Side-chain substitutions in a minibinder against a thioesterase domain-containing protein

The target was a thioesterase domain-containing protein from Actinomycetota.

Target sequence: MMTNENIEDTLDNEGMPVPNVWVELEGEFLDFDKDNQTLKCKFPVRDRYFNPLPTTLGGIIDSWIDITMGPLTVLLGQKAVNKNFSIKYLKPVGPSVEYVTAVAWRDSIDGRNSLYKGELYLDNGELAAVAESEFVEIRKS

Starting binder sequence: DDDDLAWLRYAVSFARYIVRKNPGNKELIRQIRESFRELARELAEDDDDDDDWDDDAFYLVSAFLSYLREELRRQQ

Predicted complex (target, then binder):
């Protein structure tokens, strides 16, 4: 018979089952919609992410969306790695922005390949970036 | 089955972490449960594999589903 103590022992392999970059970016899970295959996460905007302009470095914007897609694959039970990542920057994420919301979803599945899409929103609701990434399932055969 | 089972353990651990970080969010827990219920059905239907990992994987997912049911009950 399975008990909570047994599941705790089974699950407690490490103290932090998230990548260090998730902790560094201070991610927060907002919403997971299984039927629409969508995950929403929230991230604070920090001065240490800025280029000299200042605005948030593009690589950080990429990371916010990418680290929402990765957890989404896990929650959907898909063992996969991304093959590519492309992004369009629509609005800067500057010092006046306190947080961003990343929304990612699995848009389509074709065999071992899946297309994931993502959007990044400023705290005033404006769309700041759009991205897509092809993921490939990792299988033994 | 070693790499696949290890990944599944990670996936379950990750999902449990989300649940623990969001106490009281019943809808999040329900959505996670639905995703892992689908995974359990897929594991139960896969009798073409000769790998023993399907039995271990099904056990792990079923145990996690029991954990989620208990968590939903605690939040009544």

All structures and changes in binding described here were predicted by computation, and none was measured.

Predicted binding by the I18->V/S35->P/F36->L variant fell far below that of its parent, the starting design. In the parent, binder I18 packed against target F29 and L75, while S35, in the second helix, lay against target F32 and K34 and hydrogen-bonded to the backbone of target L75. Binder F36 only grazed that leucine. The variant could not be placed reliably on the target. Proline lacks a hydroxyl and disrupts helices, making it a plausible cause, although the two smaller hydrophobic residues may have contributed.

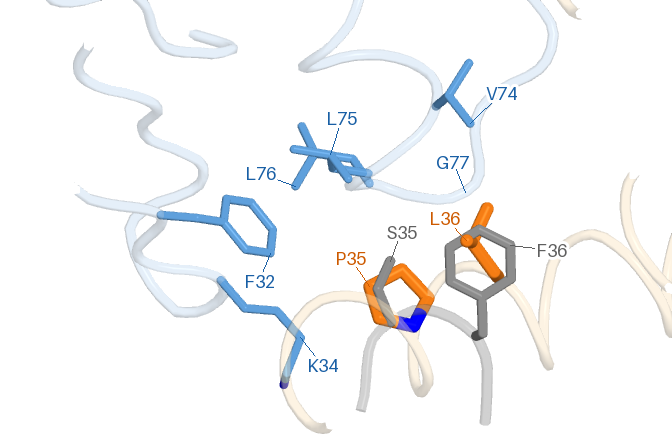
S35->P and F36->L near target F32, K34 and L75, with old side chains in gray, new ones in orange and target residues in blue. Only one of the repeated predictions is pictured each time, with dashes for its possible hydrogen bonds; some don't hold up in repeat predictions, and the text doesn't count them.

The computed outcome of W7->Q/Q31->D/S35->W/A63->I was a large loss of binding. The binder shifted, and position 7 left target G77, Q78 and K79 for V81 and I138. Binder D31 kept none of the glutamine's contacts with target F32, D33 and K34, and W35 rested on target G77 without the serine's hydrogen bond. Binder I63 met target T10 and L11 instead of I7. The new contacts apparently could not compensate for disturbing both main interface helices.

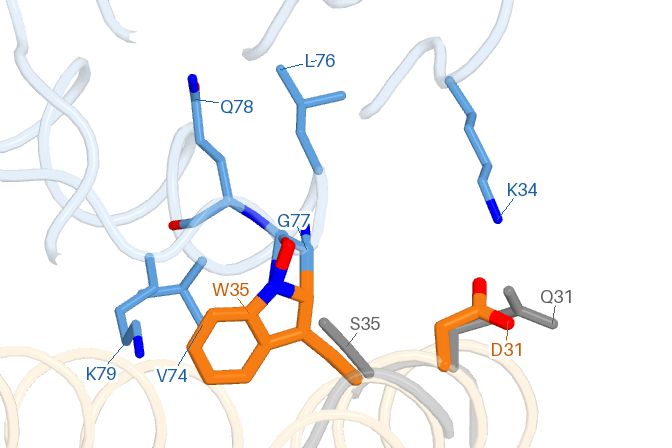
S35->W and Q31->D near target K34 and G77, with the old binder laid onto the new pose.

Introduced into the parent, D3->W/N22->D/L60->Q produced a large predicted loss in binding. None of the original residues had more than a marginal contact. The new binder W3 packed against target K79, V81 and I138, but the pose moved, costing binder Y10 its hydrogen bond to the backbone of target P17. The tryptophan may have favored a poorer placement, or the two other substitutions, neither in steady contact with the target, may have unsettled the fold.

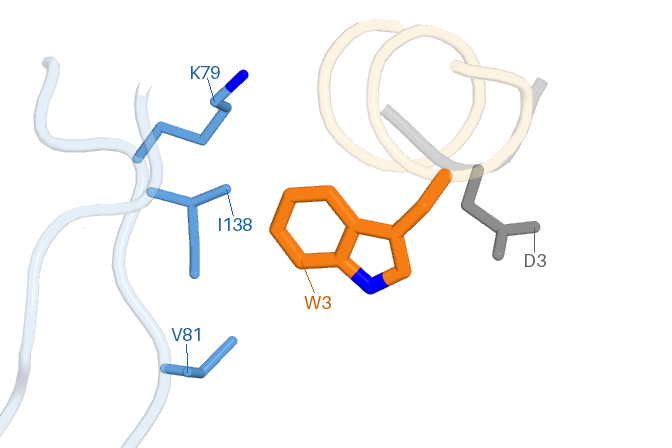
D3->W beside target K79, V81 and I138, with the old binder laid onto the new pose.

For this binder, D1->S/S13->D/F14->M/S62->R was predicted to help binding, and the variant became the parent. Binder F14, in the first helix, had packed against target V18, F29, P71, V74 and L75. In a shifted pose, M14 lay against target P17, P71 and V74. Binder D13 gave up the serine's hydrogen bond to the backbone of target L11, while positions 1 and 62 remained peripheral. Flexible methionine may have suited this hydrophobic patch better than a rigid ring, but the contacts alone did not account for the gain.

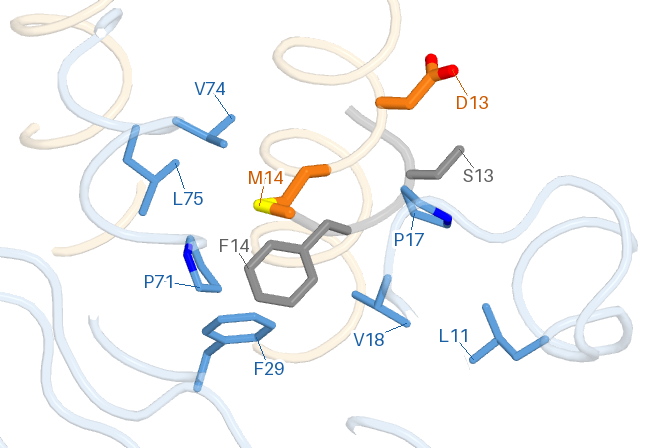
F14->M and S13->D among target L11, P17, V18, F29, P71, V74 and L75.

Variant M14->F/R20->Y/S35->E/E71->I had a predicted affinity far below that of the new parent. No dependable complex emerged. Binder positions 20 and 71 had been clear of the target, and phenylalanine at 14 had been accommodated in the starting design. Suspicion therefore fell mainly on binder E35, which put a longer, charged side chain where serine had fitted against target F32 and the L75 backbone.

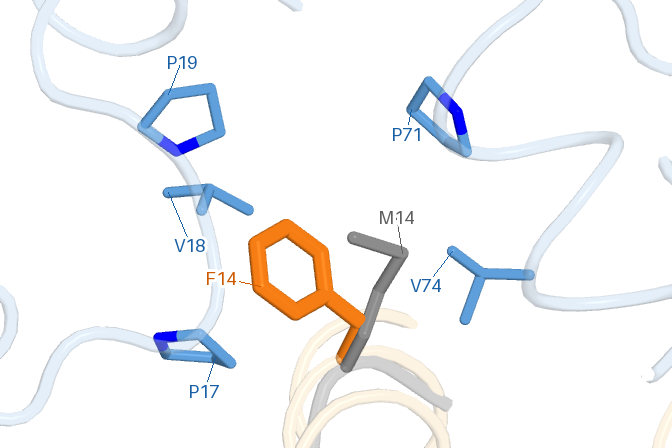
M14->F near target P17, P71 and V74, with the variant laid onto the parent's pose.

The S1->M/D13->Q/Y17->M/I18->M change hurt predicted binding severely. Binder Y17 had spanned target L11, P17, V18 and F29, whereas M17 reached V18 and W22. Binder M18 still met target F29 and L75, Q13 hydrogen-bonded to the backbone of target L11, and M1 made no lasting contact. As the pose moved, binder Y10 lost target P17, suggesting that the broad ring at 17 may have helped hold the first helix in place.

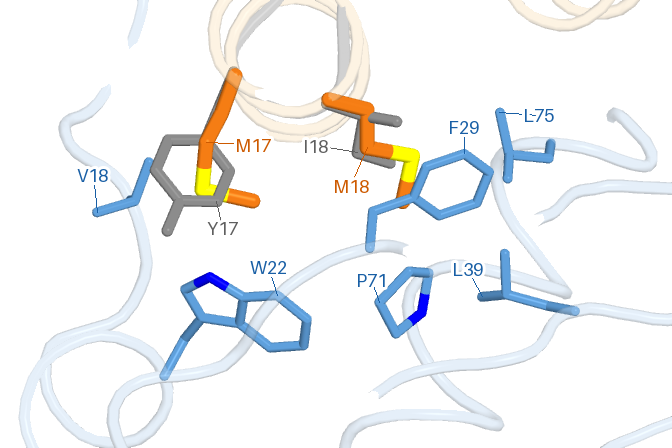
Y17->M and I18->M near target V18, W22, F29 and L75, with the old binder laid onto the new pose.

Modelled binding by the D4->Q/Y67->F/E70->Q/R74->G variant trailed that of the parent by a wide margin. Binder D4 had formed a salt bridge with target K79 and packed against K140, and neutral Q4 merely brushed these lysines in a shifted pose. The other substitutions lay in the third helix, off the interface, where glycine could have weakened the fold. The lost charge pair could not be singled out as the cause.

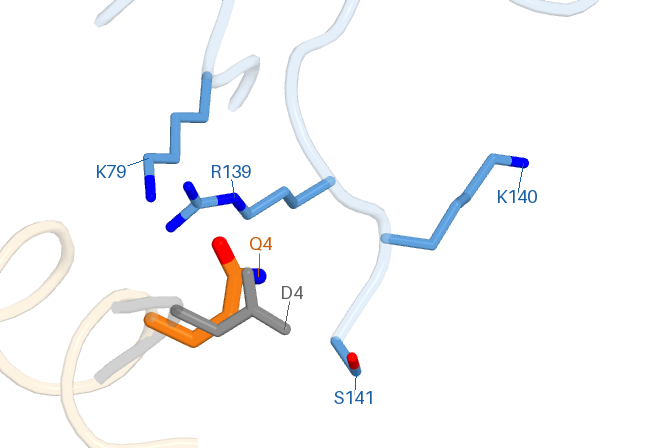
D4->Q beside target K79, R139, K140 and S141.

The predicted outcome of Y10->W/L28->D/E38->P/E71->D was a large loss of binding. The variant had no credible docked position. Binder W10 lacked the hydroxyl with which tyrosine could bond to the target P17 backbone, D28 placed an acid where leucine had packed against target D31 and F32, and P38 removed a salt bridge to target K34 while probably straining the helix. Any of these might have sufficed, whereas binder position 71 had no target partner to lose.

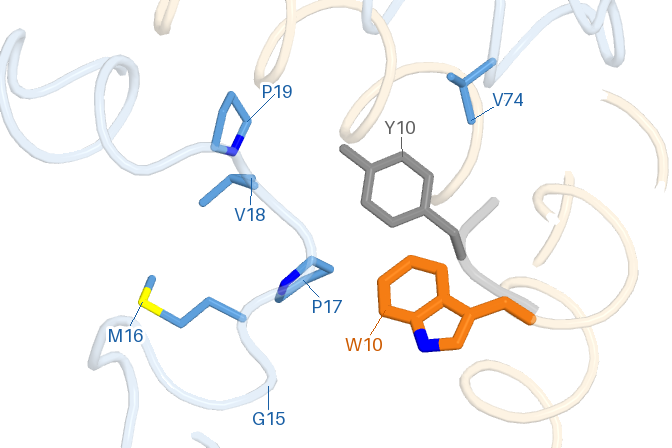
Y10->W near target P17 and V74, with the variant laid onto the parent's pose.

When introduced into the parent, Y10->F/K21->R/E38->R caused a steep drop in computed binding. The binder adopted a different pose, with F10 against target P19 and no hydrogen bond to P17. Binder R38 lost the glutamate's salt bridge with target K34 and sat near the like-charged target R106, while R21 lost a faint contact with target L11. The tyrosine hydroxyl and the acid may both have helped to orient the binder.

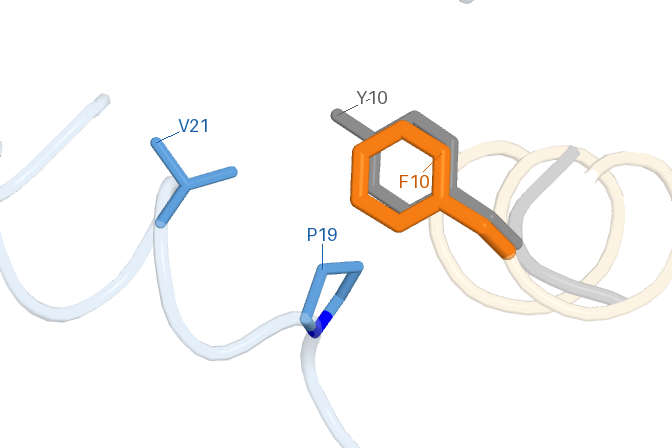
Y10->F near target P19 and V21, with the old binder laid onto the new pose.

For this binder, D4->N/L28->I/E38->D/D50->T was predicted to be about neutral for binding, and the parent was retained. Binder I28 packed against target D31 and F32 as leucine had, D38 kept the salt bridge with target K34, and T50 remained away from the target. Binder N4 still touched target K140 but lost the salt bridge to K79, which therefore appeared dispensable in this setting.

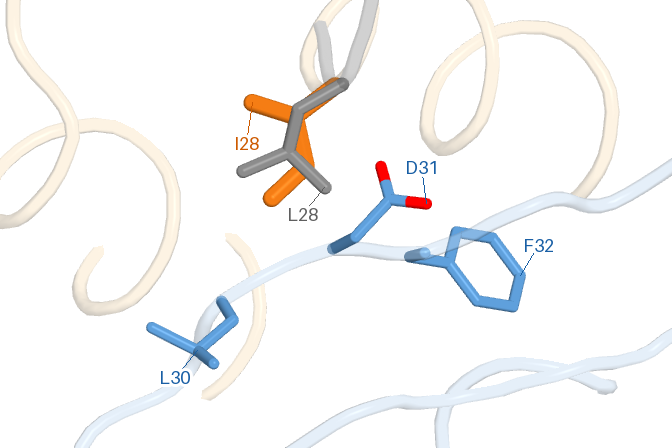
L28->I beside target L30, D31 and F32.

Variant S1->L/D3->E/L28->N/R74->F showed a sharp decrease in predicted affinity relative to the parent. Binder positions 1, 3 and 74 had little or no contact before or after. The clearest difference was at binder position 28, where asparagine scarcely reached target F32 and no longer packed on target D31. Given that isoleucine had been tolerated, this site seemed to favor a hydrophobic side chain.

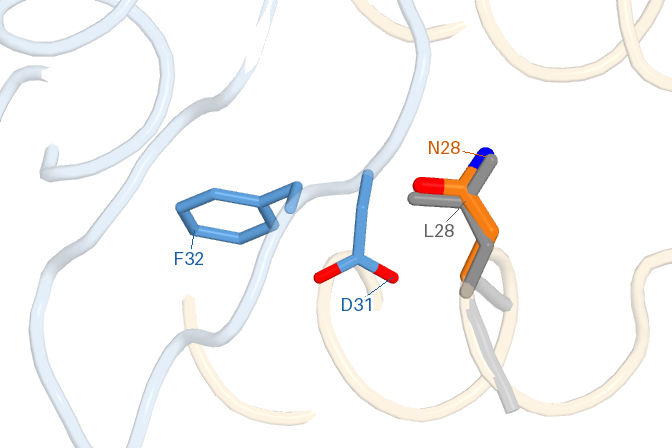
L28->N beside target D31 and F32.

The L28->A/S35->G/E38->A change was predicted to hurt binding greatly. No reliable pose was found. All three substitutions trimmed the binder's second helix, removing bulk against target F32, the hydroxyl near the target L75 backbone and the charge paired with target K34. Glycine may also have loosened the helix itself.

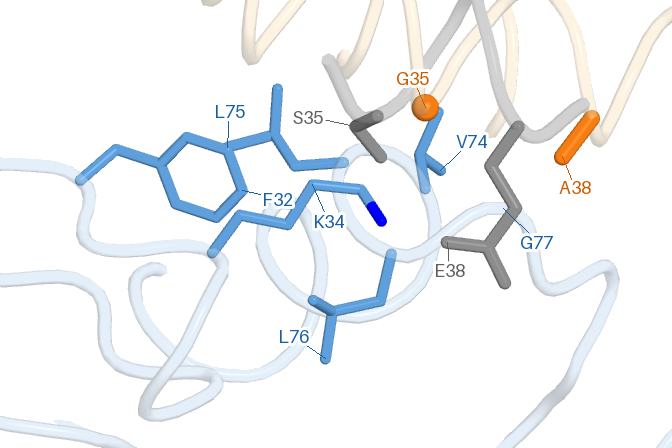
S35->G and E38->A near target F32, K34 and L75.

Predicted binding by the D13->N/M14->L/E34->I/F36->L variant trailed that of the parent. Binder L14 kept target P71 and V74 but lost P17, while N13 gained a hydrogen bond to target E14. Binder I34 remained marginal, and L36 lost a slight contact with target L75. In the shifted pose, binder I32 left target F32 and the salt bridge from binder D4 broke. The shorter, branched leucine at 14 may have seated the first helix less well.

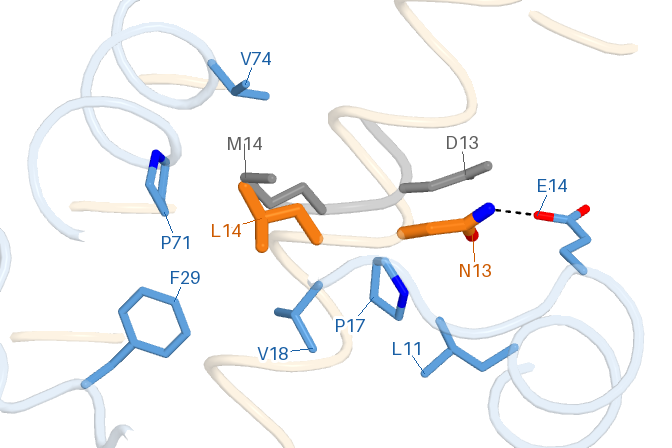
M14->L and D13->N near target E14, P17, P71 and V74.

The expected outcome of M14->L/N25->V/L28->I/E34->Q was a large loss of binding. The complex could not be modelled with confidence. Binder I28 had been tolerated earlier, and N25 and E34 had only brushed target L30 and K34, respectively. Leucine at 14 again accompanied a loss, but its earlier variant had still docked, so valine in the binder's loop, or the combination, may have done further harm.

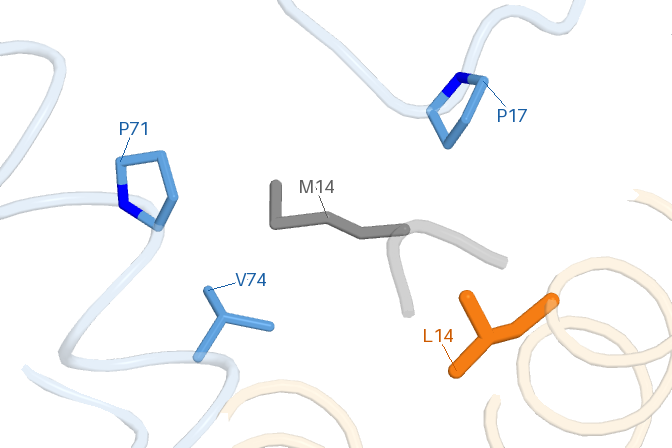
M14->L near target P17, P71 and V74, with the variant laid onto the parent's pose.

Introduced into the parent, N22->S/L39->M/S66->Q produced a predicted gain in binding and was carried forward. Binder L39 had made no stable contact, whereas M39 reached target G77, where the absence of a side chain leaves backbone open to packing. Binder S22 gave up the asparagine's hydrogen bond to the target F29 backbone, and Q66 stayed off the interface. The pose adjusted, adding hydrogen bonds from binder S1 to target S141 and from binder N25 to the target L30 backbone, and bringing binder I32 against target L75. The gain may have come from this overall reseating as much as from the methionine.

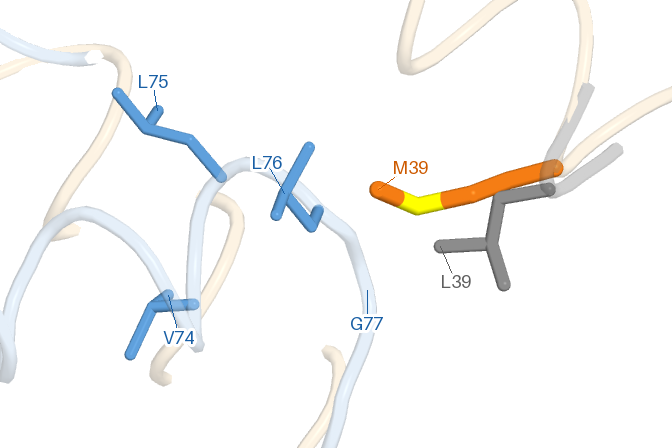
L39->M beside target V74, L75, L76 and G77.

For this binder, A6->E/R16->A/P23->N hindered predicted binding. None of the replaced residues had been in steady contact with the target. Binder A16 now touched target L11 and N23 hydrogen-bonded to target E28, while E6 remained free. The accompanying shift, however, pulled binder W7 from target V74 and broke the hold of binder Y10 and M14 on target P17. These contacts were presumably worth more than those gained.

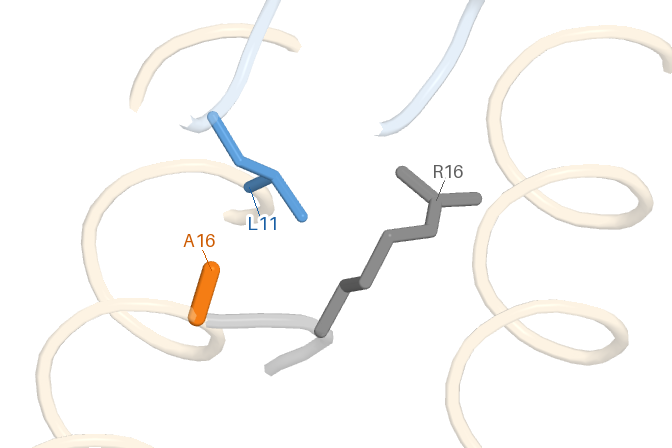
R16->A beside target L11.

Variant G24->N/D56->E/L60->T roughly matched the parent in predicted affinity and was not adopted. Binder position 24, in a loop, and positions 56 and 60, in the third helix, had no persistent target contact in either design, consistent with their tolerance of these substitutions.

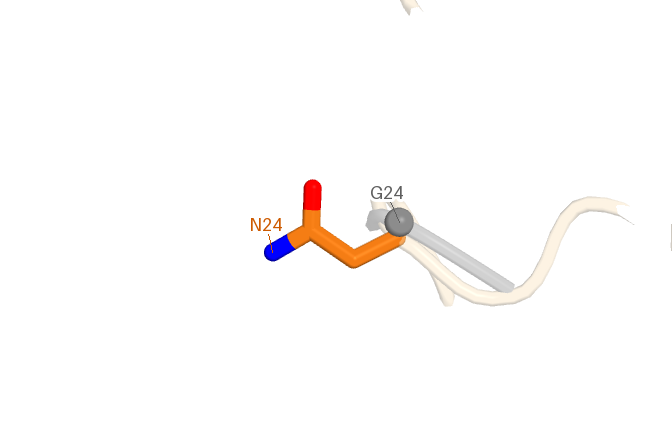
G24->N, with no target residue close enough to be drawn.

The W7->E/Y17->M/I18->L/S35->T change hurt computed binding severely. The variant lacked a trustworthy pose. It removed the binder ring that covered target V74, G77, Q78 and K79, as well as the one over target M16, P17, V18 and F29. It also reshaped both binder side chains at 18 and 35, which met target L75. Threonine kept a hydroxyl, but any tolerance for it could have been masked by the loss of so much aromatic packing.

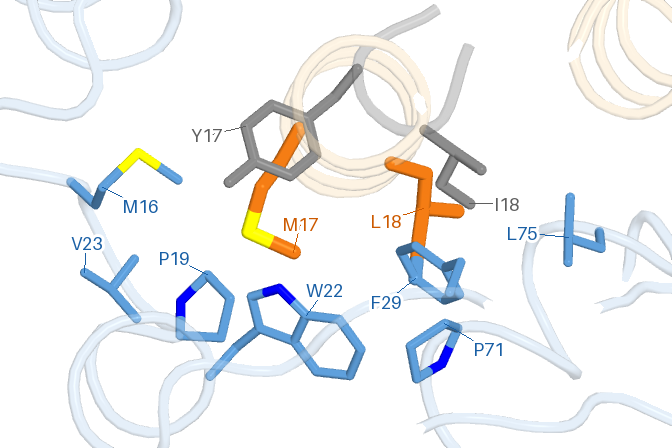
Y17->M and I18->L near target M16, W22, F29 and L75.

Predicted binding by the A11->F/E34->D/S35->A/E38->L variant fell far short of that of the parent. No convincing placement was obtained. Binder A35 and L38 could not maintain the hydrogen bond to the target L75 backbone or the salt bridge to target K34. Binder F11 may also have crowded target V74, which alanine had just touched, whereas D34 altered only a marginal contact.

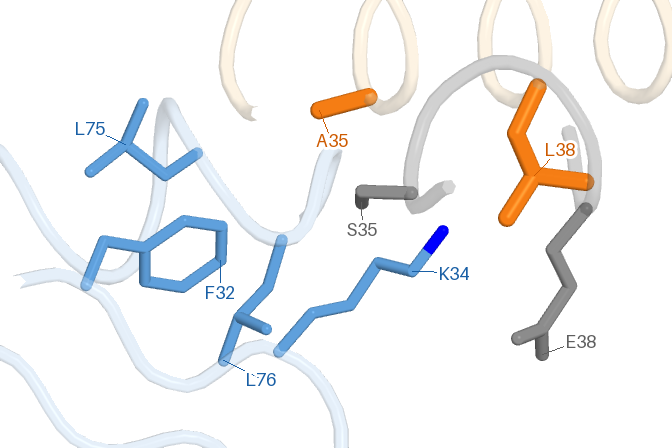
S35->A and E38->L near target F32, K34 and L75.

The best design overall combined D1->S/S13->D/F14->M/S62->R with N22->S/L39->M/S66->Q. It was predicted to bind better than the starting design, with a confidently modelled interface.

Final binder sequence: SDDDLAWLRYAVDMARYIVRKSPGNKELIRQIRESFREMARELAEDDDDDDDWDDDAFYLVRAFLQYLREELRRQQ

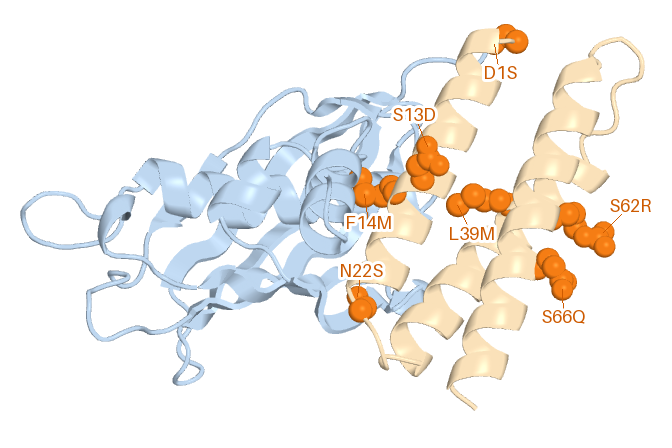
The final complex, with the target in pale blue, the binder in pale orange and side chains that differ from the start as orange spheres.

Because substitutions were always made in groups, the preferences of individual positions remained inferences. On the binder's first helix, the predictions favored tryptophan at 7 over target V74 and G77 to K79, tyrosine at 10 bonded to the target P17 backbone, and tyrosine at 17 across target M16 to V18 and F29. They also favored methionine at 14 against target P71 and V74, and isoleucine at 18 against target F29 and L75.

On the second helix, the predictions favored leucine or isoleucine at 28, glutamine at 31 and isoleucine at 32 around target F32, an acid at 38 for target K34, and methionine at 39 reaching target G77. Serine at 35, small and able to bond to the target L75 backbone, was best left alone, since every variant that replaced it showed a large predicted loss. The predictions weighed against replacing the interface aromatics at 7, 10 and 17, placing small or polar residues at 28, removing the acid at 38, and putting proline or glycine into helices. New peripheral contacts were generally unhelpful when they came at the expense of the binder's hold on target P17 or F32.